# Editing a minibinder against an Hpt domain-containing protein

The target was an Hpt domain-containing protein from a Calditrichota bacterium.

Target sequence: MGEVLNREELMARVDNDLELLGELIELYREDAPELLEQVRKAIEEHHGPNLKHYAHTLKGAVGNFCAQRAYELAYKLEKAGAENDFSTAAQDYQALVEELQRVEQALDGLASECAAGSSV

Starting binder sequence: QSEESKNRLLAFLAQLMYDAIMFRKRIEELAEEEDEDAEYLFEAYEEYYDSAEYLIDRLSERFSEEDLERLLEMLEEKLAKQ

Structure prediction before any mutation:
Amino acid sequence: MGEVLNREELMARVDNDLELLGELIELYREDAPELLEQVRKAIEEHHGPNLKHYAHTLKGAVGNFCAQRAYELAYKLEKAGAENDFSTAAQDYQALVEELQRVEQALDGLASECAAGSSV
Amino acid sequence: QSEESKNRLLAFLAQLMYDAIMFRKRIEELAEEEDEDAEYLFEAYEEYYDSAEYLIDRLSERFSEEDLERLLEMLEEKLAKQ
């Protein structure tokens, strides 16, 4: 089973800068709940353009953390919106919700490391 | 502290933009050759581009015009070294 976040790649991207990582986490947490709710609404309404738009934004947000599965699920929903094909959207949304819960747990661990590193 | 954090975000963003540009250039070369690696590079390009786009949109309200000029300078410096 792959990691929820590719931590090696993430740390390489941020050059082991824990303050930068903390900033990225804070930005993500400000945005993610609303983005996910907008994805849910777009699926409920069968609104292809909104599903494409909000899934695309969420895809970028999780991409910053090298969260491969969350990224792939958001991408799948983005394509569903672009193609106006909702046949698996409810399932993919539920899988995304579950994966984002795992991402939040991983971010909690990273946030603790960022706080400890900053106190030096 | 806030200024140092901002500089780190700008450098990170410049690196993402640079990497996305390099992936796109390599994709164009591989597409001419019908190389199987083009799909992998396209996925990497999209991921880096999406990440940069998100950060630009999210952080634009925090960046001054001077900060944006600095971002472009960082990116241009990286591109010039190619």

All structures and binding changes described here were computed, and none was measured experimentally.

## Design 1: Leu9Trp + Arg58Asn

The starting binder was the first template, the best design so far on which edits were made. Its Leu9, in helix 1, grazed target Leu20, Glu23 and Leu24. Its Arg58, in helix 2, lay against target Leu27 and formed salt bridges with Glu30 and Asp31.

Predicted affinity was essentially unchanged, so the template stayed. The tryptophan rested more fully on the same residues and hydrogen-bonded to target Glu23, while the asparagine kept only the Leu27 contact. A gain on one helix may have offset the lost salt bridges on the other.

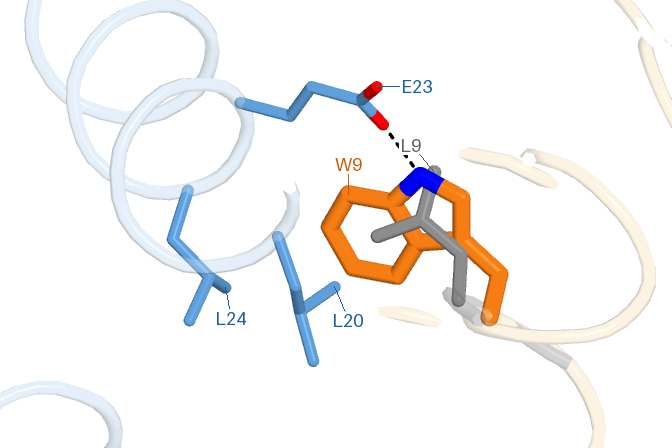
Leu9Trp, with the old side chain in gray, the new one in orange and target Leu20, Glu23 and Leu24 in blue. Dashes in these pictures mark polar contacts in a single prediction; the description keeps to bonds found in a majority of the models.

## Design 2: Glu39Gly + Ser51Gly

Both edits fell in binder helix 2. Glu39 had no lasting contact with the target, whereas Ser51 sat against target Asn64 and hydrogen-bonded to its backbone.

The design came out ahead in the prediction and became the template. Gly51 hydrogen-bonded to target Asn64 through its own backbone. Removing the side chain plausibly let the helices sit closer, although a contribution from Glu39Gly could not be excluded.

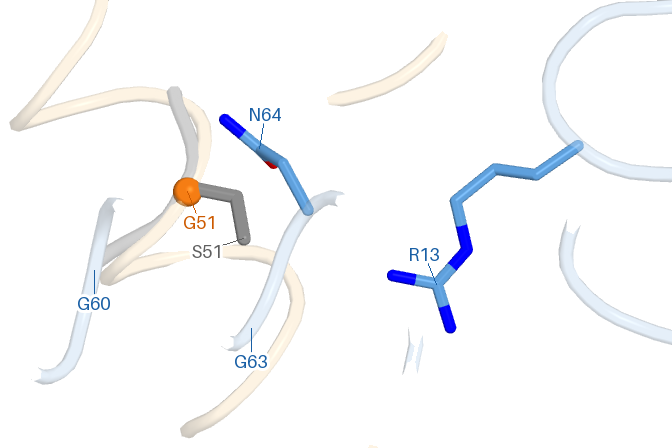
Ser51Gly beside target Gly60, Gly63 and Asn64.

## Design 3: Leu9Ala + Tyr48His + Glu53Gln

In the new template, Leu9 nestled against target Glu23, Leu24 and Leu27. On binder helix 2, Tyr48 leaned on target Arg13 and Glu53 hydrogen-bonded to target His56.

Predicted affinity decreased. The histidine and glutamine preserved their predecessors' contacts, but the alanine only brushed target Leu20. Lost hydrophobic contact at position 9 was therefore the likeliest cause, though it was not tested alone.

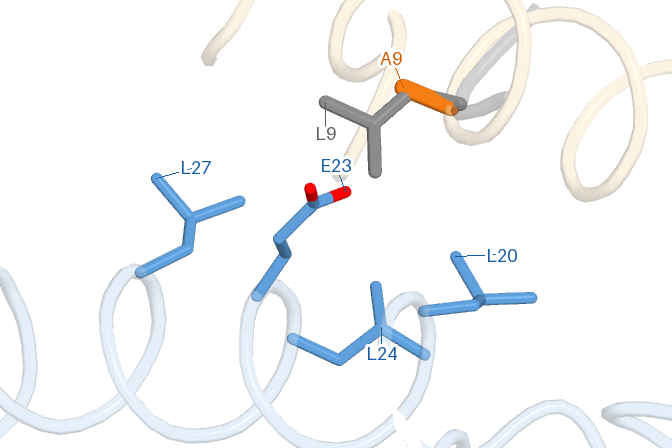
Leu9Ala with target Leu20, Glu23, Leu24 and Leu27.

## Design 4: Ser5Lys + Arg8Met + Leu9Arg

On binder helix 1, Ser5 hydrogen-bonded to target Glu23, Arg8 formed salt bridges with target Glu19 and Glu23, and Leu9 covered target Glu23, Leu24 and Leu27.

These edits were expected to reduce affinity sharply. Binder Arg9 paired with target Glu23, but Lys5 and Met8 made only glancing contacts. Adding positive charge near this acidic patch apparently could not replace the original salt bridges and the contact between leucines.

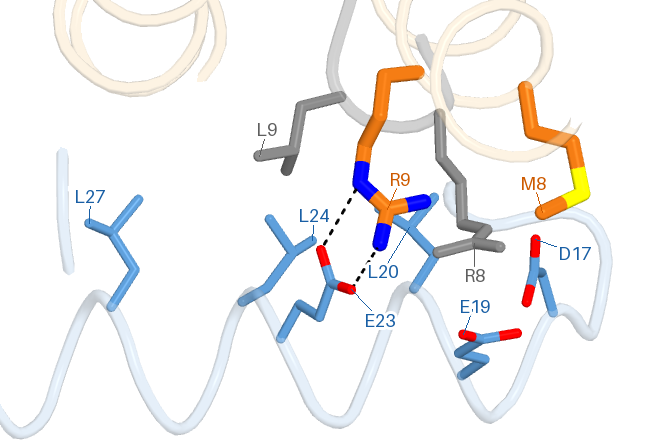
Arg8Met + Leu9Arg facing target Glu19, Leu20, Glu23, Leu24 and Leu27.

## Design 5: Tyr48Leu + Arg62Lys

Binder Tyr48 rested on target Arg13, and binder Arg62, farther along helix 2, just reached target Leu27.

The pair came out behind in the prediction. Neither new side chain held a consistent contact with the target. An aromatic ring offers arginine a broad surface to lie on, so its loss may have mattered here, as may the shorter reach of lysine.

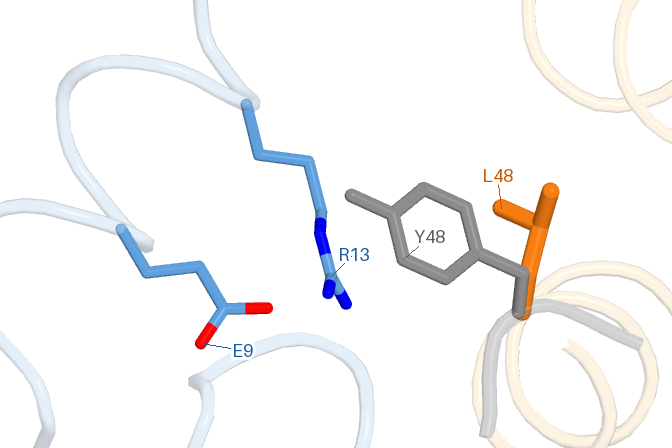
Tyr48Leu near target Glu9 and Arg13.

## Design 6: Leu16Thr + Tyr54Val + Leu59Trp

Leu16, in binder helix 1, contacted target Arg13. In helix 2, Tyr54 lay across target Thr57, Gly60 and Ala61 and hydrogen-bonded to Asp31, while binder Leu59 met target Leu27.

Predicted affinity decreased steeply. The valine stayed on the small target residues but lost Asp31, the threonine hardly reached Arg13, and the tryptophan found no stable partner. Salt bridges from binder Arg8 to target Glu23 and from binder Glu47 to target Arg13 also vanished, suggesting a disturbance across the interface.

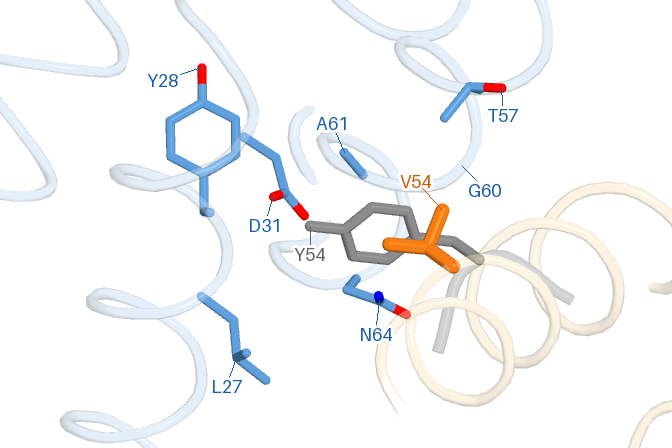
Tyr54Val with target Asp31, Thr57, Gly60 and Ala61.

## Design 7: Leu9Pro + Leu16Met

Two leucines of binder helix 1 were replaced: Leu9, which touched target Glu23, Leu24 and Leu27, and Leu16, which touched target Arg13.

This design came out far behind in the prediction. The proline skimmed target Leu20 and Glu23, the methionine skimmed target Asn64, and binder Phe12 lost contact with target Arg13. Proline lacks the backbone amide hydrogen that a helix uses, so it probably distorted this stretch.

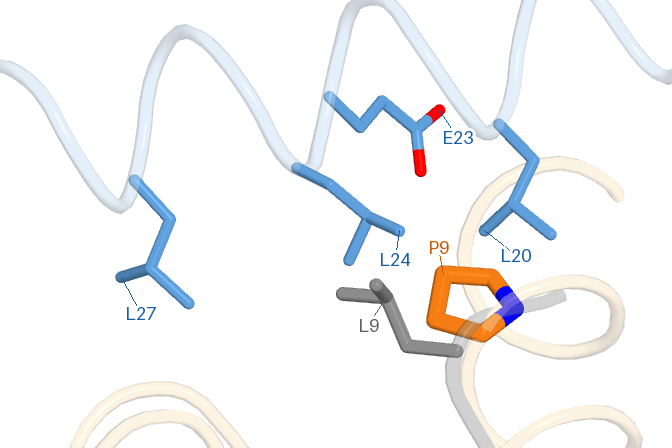
Leu9Pro opposite target Leu20, Glu23, Leu24 and Leu27.

## Design 8: Ser5Ala + Phe12Leu

Binder Ser5 hydrogen-bonded to target Glu23. Two turns along helix 1, Phe12 spanned target Arg13, Val14, Leu20 and Leu24.

The edits were expected to reduce affinity. The alanine still touched target Glu23, without the hydrogen bond, and the leucine reached only target Leu20 and Leu24. It seemed too small for the patch the ring had covered, though the lost hydrogen bond may also have counted.

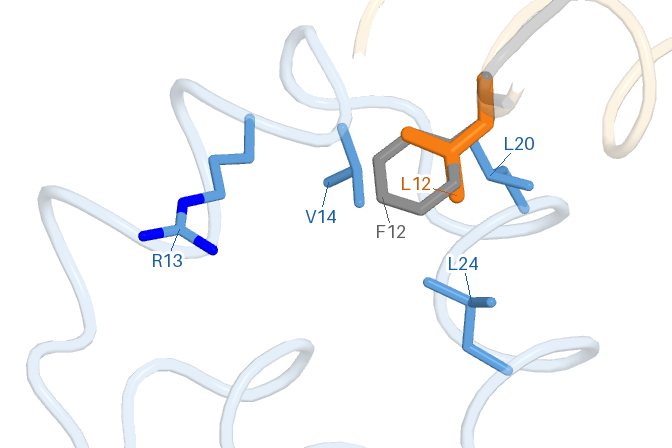
Phe12Leu among target Arg13, Val14, Leu20 and Leu24.

## Design 9: Leu55Arg + Leu59Phe

In binder helix 2, Leu55 lightly touched target Leu24, Leu27 and Asn64, and Leu59 sat against target Leu27.

Predicted affinity decreased greatly. The binder could not be placed reliably on the target, so there were no new contacts to interpret. Burying a charge beside the target's leucines would probably be costly, and the phenylalanine may have added crowding.

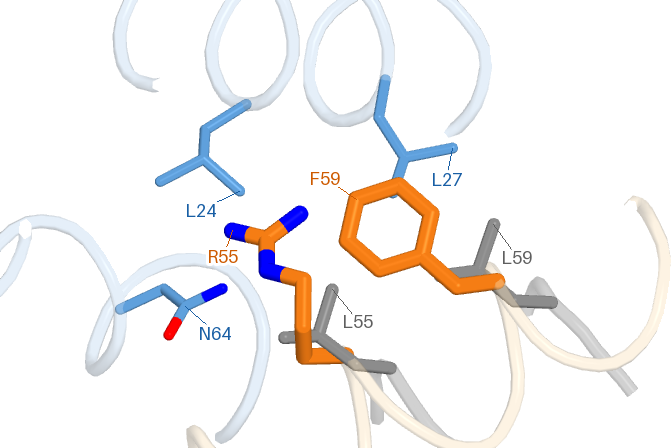
Leu55Arg + Leu59Phe with target Leu24, Leu27 and Asn64.

## Design 10: Leu9Lys + Tyr54Asp + Arg58Ile

Binder Leu9 lay on target Glu23, Leu24 and Leu27. Binder Tyr54 and Arg58 both engaged target Asp31, through a hydrogen bond and a salt bridge respectively, and the arginine also paired with target Glu30.

The combination finished far behind in the prediction, with no trustworthy bound arrangement. Chemistry suggested why: an acid now stood where it could repel target Asp31, the neighboring positive charge was gone, and a lysine occupied a largely hydrophobic site.

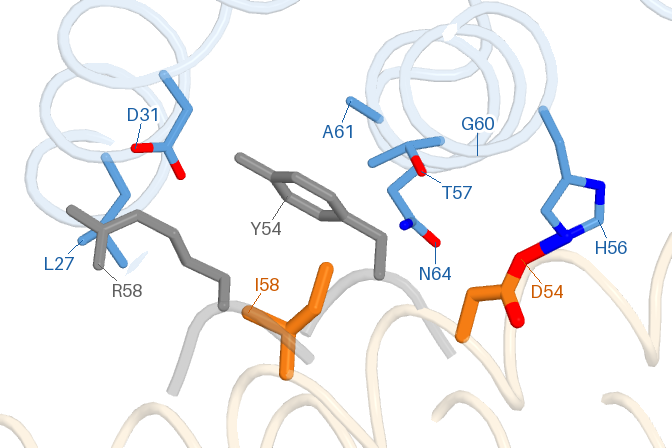
Tyr54Asp + Arg58Ile with target Leu27, Asp31, Thr57 and Gly60.

## Design 11: Glu46Asp + Glu47Asp + Arg58Gly

On binder helix 2, Glu46 grazed target Tyr71 and Tyr75. Binder Glu47 touched target Tyr71 and paired with Arg13, but sat near the like-charged target Glu9. Binder Arg58 bridged to target Glu30 and Asp31.

Predicted affinity decreased. Asp47 kept the salt bridge but left target Tyr71, Asp46 only brushed that ring, and Gly58 made no lasting contact. Because design 1 had tolerated losing the Arg58 salt bridges, reduced surface contact or glycine's weak helix preference may have contributed.

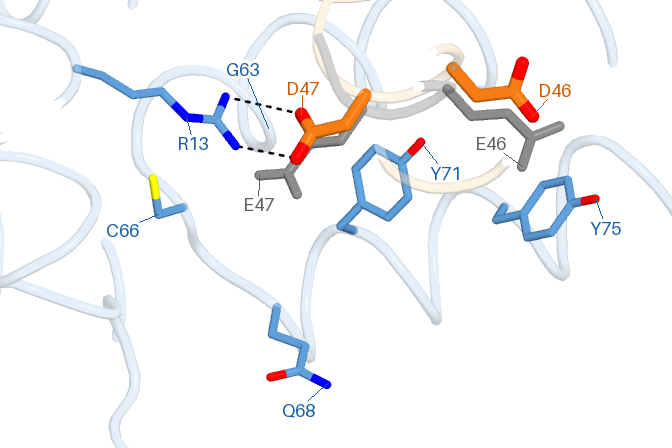
Glu46Asp + Glu47Asp near target Arg13, Tyr71 and Tyr75.

## Design 12: Leu16Val + Glu47Lys

Binder Leu16 and Glu47 both contacted target Arg13, the glutamate through a salt bridge close to target Glu9.

The design came out behind in the prediction. The lysine paired with target Glu9, lay against Gly63 and Tyr71 and hydrogen-bonded to Gln68, favorable-looking contacts that did not explain the result. The cost may have come from both positions letting go of target Arg13, as the valine made no steady contact.

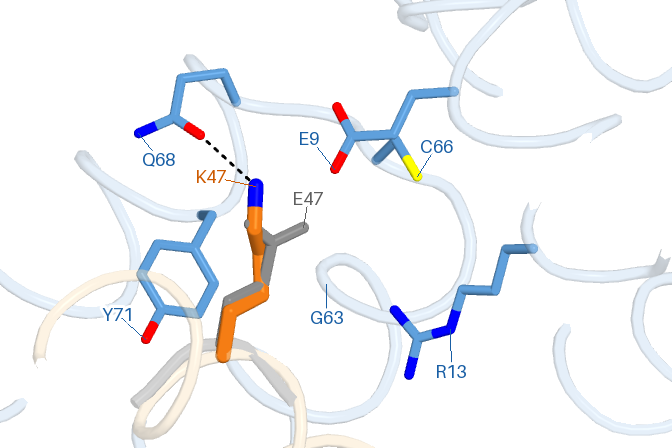
Glu47Lys with target Glu9, Arg13, Gly63, Gln68 and Tyr71.

## Design 13: Ser5Met + Glu47Met + Tyr48Ile

Binder Ser5 hydrogen-bonded to target Glu23. Binder Glu47 sat among target Glu9, Arg13 and Tyr71, and its neighbor Tyr48 leaned on that same arginine.

Predicted affinity increased, and this design became the template. Met5 stretched along target Glu19, Leu20 and Glu23, Met47 settled against target Gly63, Gln68 and Tyr71, and Ile48 only grazed target Arg13. Binder Arg62 took over from Arg8 in pairing with target Glu23. Broader nonpolar contact and relief of the repulsion near target Glu9 were plausible reasons, but no single edit could be credited.

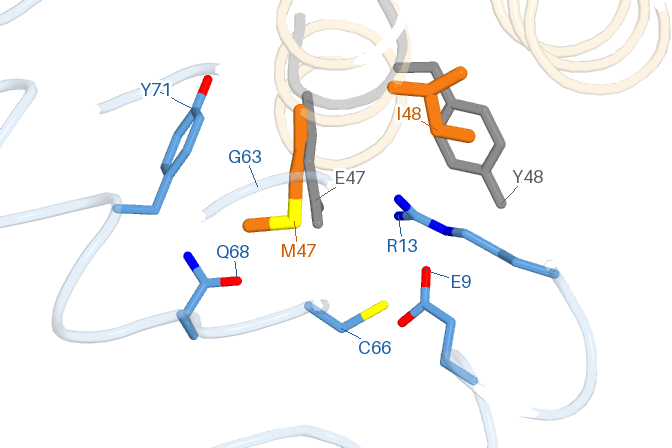
Glu47Met + Tyr48Ile with target Glu9, Arg13, Gly63, Gln68 and Tyr71.

## Design 14: Glu4Arg + Arg8Lys + Ile48Leu

In helix 1 of this template, Glu4 had no regular target partner and Arg8 paired with target Asp17, in a loop, and Glu19. Binder Ile48 lightly touched target Arg13.

The design came out level in the prediction and was not carried forward. Arg4 gained a salt bridge with target Glu19, Lys8 maintained the existing ones, and Leu48 rested on target Arg13. Exposed salt bridges often add little because water competes for the charges, which may have applied here.

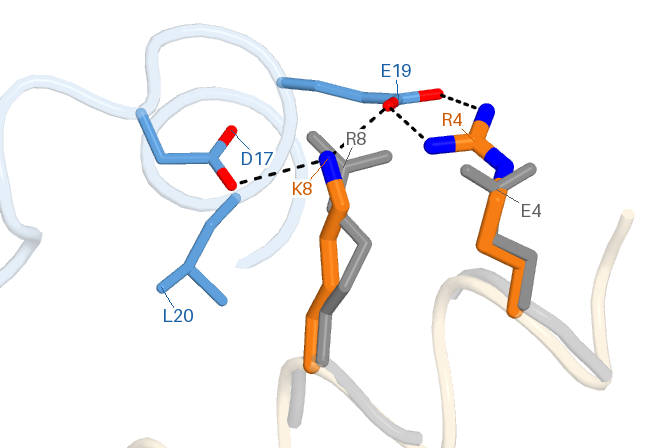
Glu4Arg + Arg8Lys beside target Asp17, Glu19 and Leu20.

## Design 15: Asp50Glu + Gly51Thr + Leu59Arg

In binder helix 2, Asp50 formed a salt bridge with target Lys59 and a hydrogen bond with Tyr71, fitting closely against both. Binder Gly51 hydrogen-bonded to target Asn64, and binder Leu59 touched target Leu27.

The edits were expected to reduce affinity substantially. The glutamate kept the polar bonds without the close fit, the threonine bonded to the target backbone at Gly63 and Asn64, and the arginine paired with target Glu30 and Asp31. However, binder Leu55 lost target Asn64 and binder Arg58 lost target Glu30, so the larger residues may have displaced their neighbors.

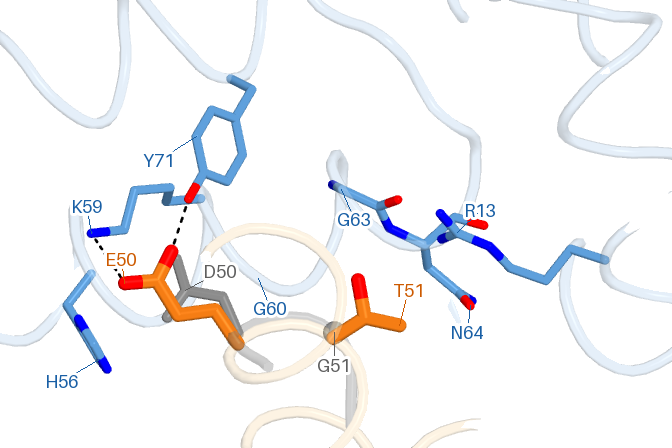
Asp50Glu + Gly51Thr with target Lys59, Gly63, Asn64 and Tyr71.

## Design 16: Asp50Gln + Leu59Val

Binder Asp50 held target Lys59 and Tyr71, while binder Leu59 lay against target Leu27.

Predicted affinity decreased by a wide margin. The glutamine still touched target Lys59 and hydrogen-bonded to His56, but the salt bridge and the Tyr71 bond were gone. The valine scarcely reached target Leu27. Both the missing charge and the shorter hydrophobic side chain could have contributed.

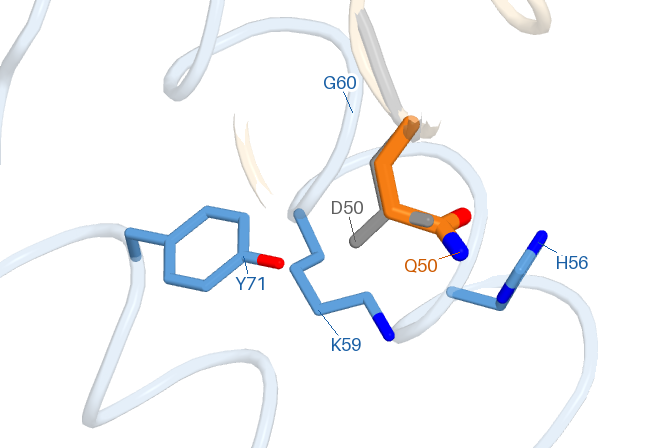
Asp50Gln near target His56, Lys59 and Tyr71.

## Design 17: Leu9Ile + Phe12Ile + Glu46Ala

In the template, Leu9 contacted target Leu20 and Glu23, Phe12 covered target Arg13, Val14, Leu20 and Leu24, and Glu46 brushed target Tyr71.

The design fell far behind in the prediction. Ile9 only grazed target Leu20, Ile12 lost target Arg13 and Leu24, and Ala46 made a backbone hydrogen bond to target Tyr71. Isoleucine is hydrophobic too but branches next to the backbone, so side-chain shape probably mattered.

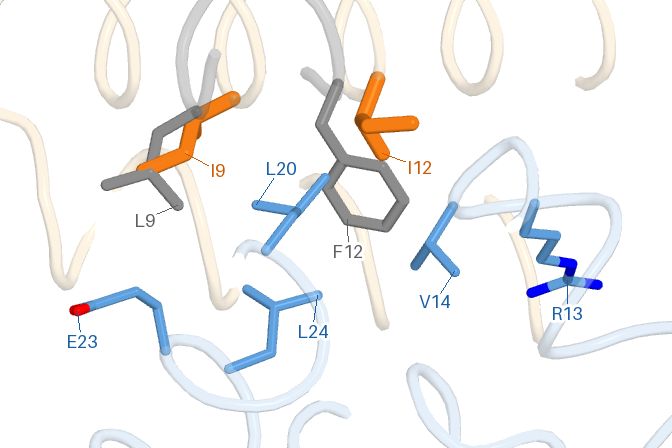
Leu9Ile + Phe12Ile with target Arg13, Val14, Leu20, Glu23 and Leu24.

## The final design and what the target wants

Design 13 was the best overall, far ahead of the starting binder in predicted affinity and with a confidently modelled interface. It carried Ser5Met + Glu39Gly + Glu47Met + Tyr48Ile + Ser51Gly.

Final binder sequence: QSEEMKNRLLAFLAQLMYDAIMFRKRIEELAEEEDEDAGYLFEAYEMIYDGAEYLIDRLSERFSEEDLERLLEMLEEKLAKQ

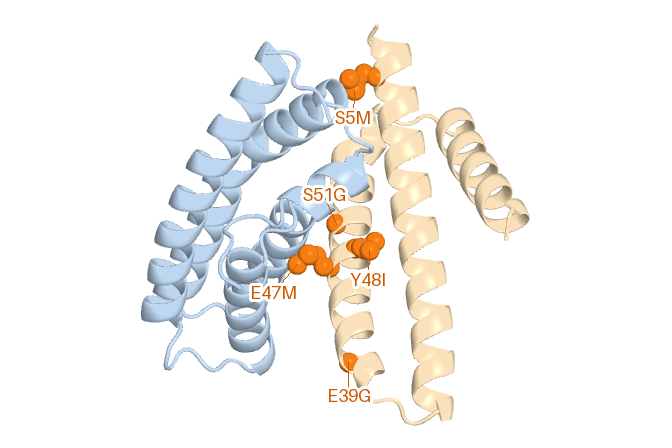
The final complex, with the target in pale blue, the binder in pale orange and side chains changed from the start as orange spheres.

Since edits always came in groups, the preferences at single positions were inferences. The predictions favored a hydrophobic center, with binder Leu9, Phe12, Leu55 and Leu59 covering target Val14, Leu20, Leu24 and Leu27. They also favored Tyr54 across target Thr57, Gly60 and Ala61, glycine at binder position 51 opposite target Asn64, and methionines at binder positions 5 and 47.

Around that center they favored complementary charges: binder Asp50 against target Lys59, arginine or lysine at binder position 8 against target Asp17 and Glu19, and binder Arg58 and Arg62 against target Glu30, Asp31 and Glu23. There was some latitude, since binder Trp9 with Asn58 was tolerated, as was Leu48 in the later template.

Designs fared worse in the predictions when they put charge at binder positions 9, 55 or 59, placed proline in helix 1, shrank Leu9, Phe12 or Tyr54, or replaced Leu16, Asp50 or Leu59. New polar bonds did not make up for a disturbed hydrophobic fit.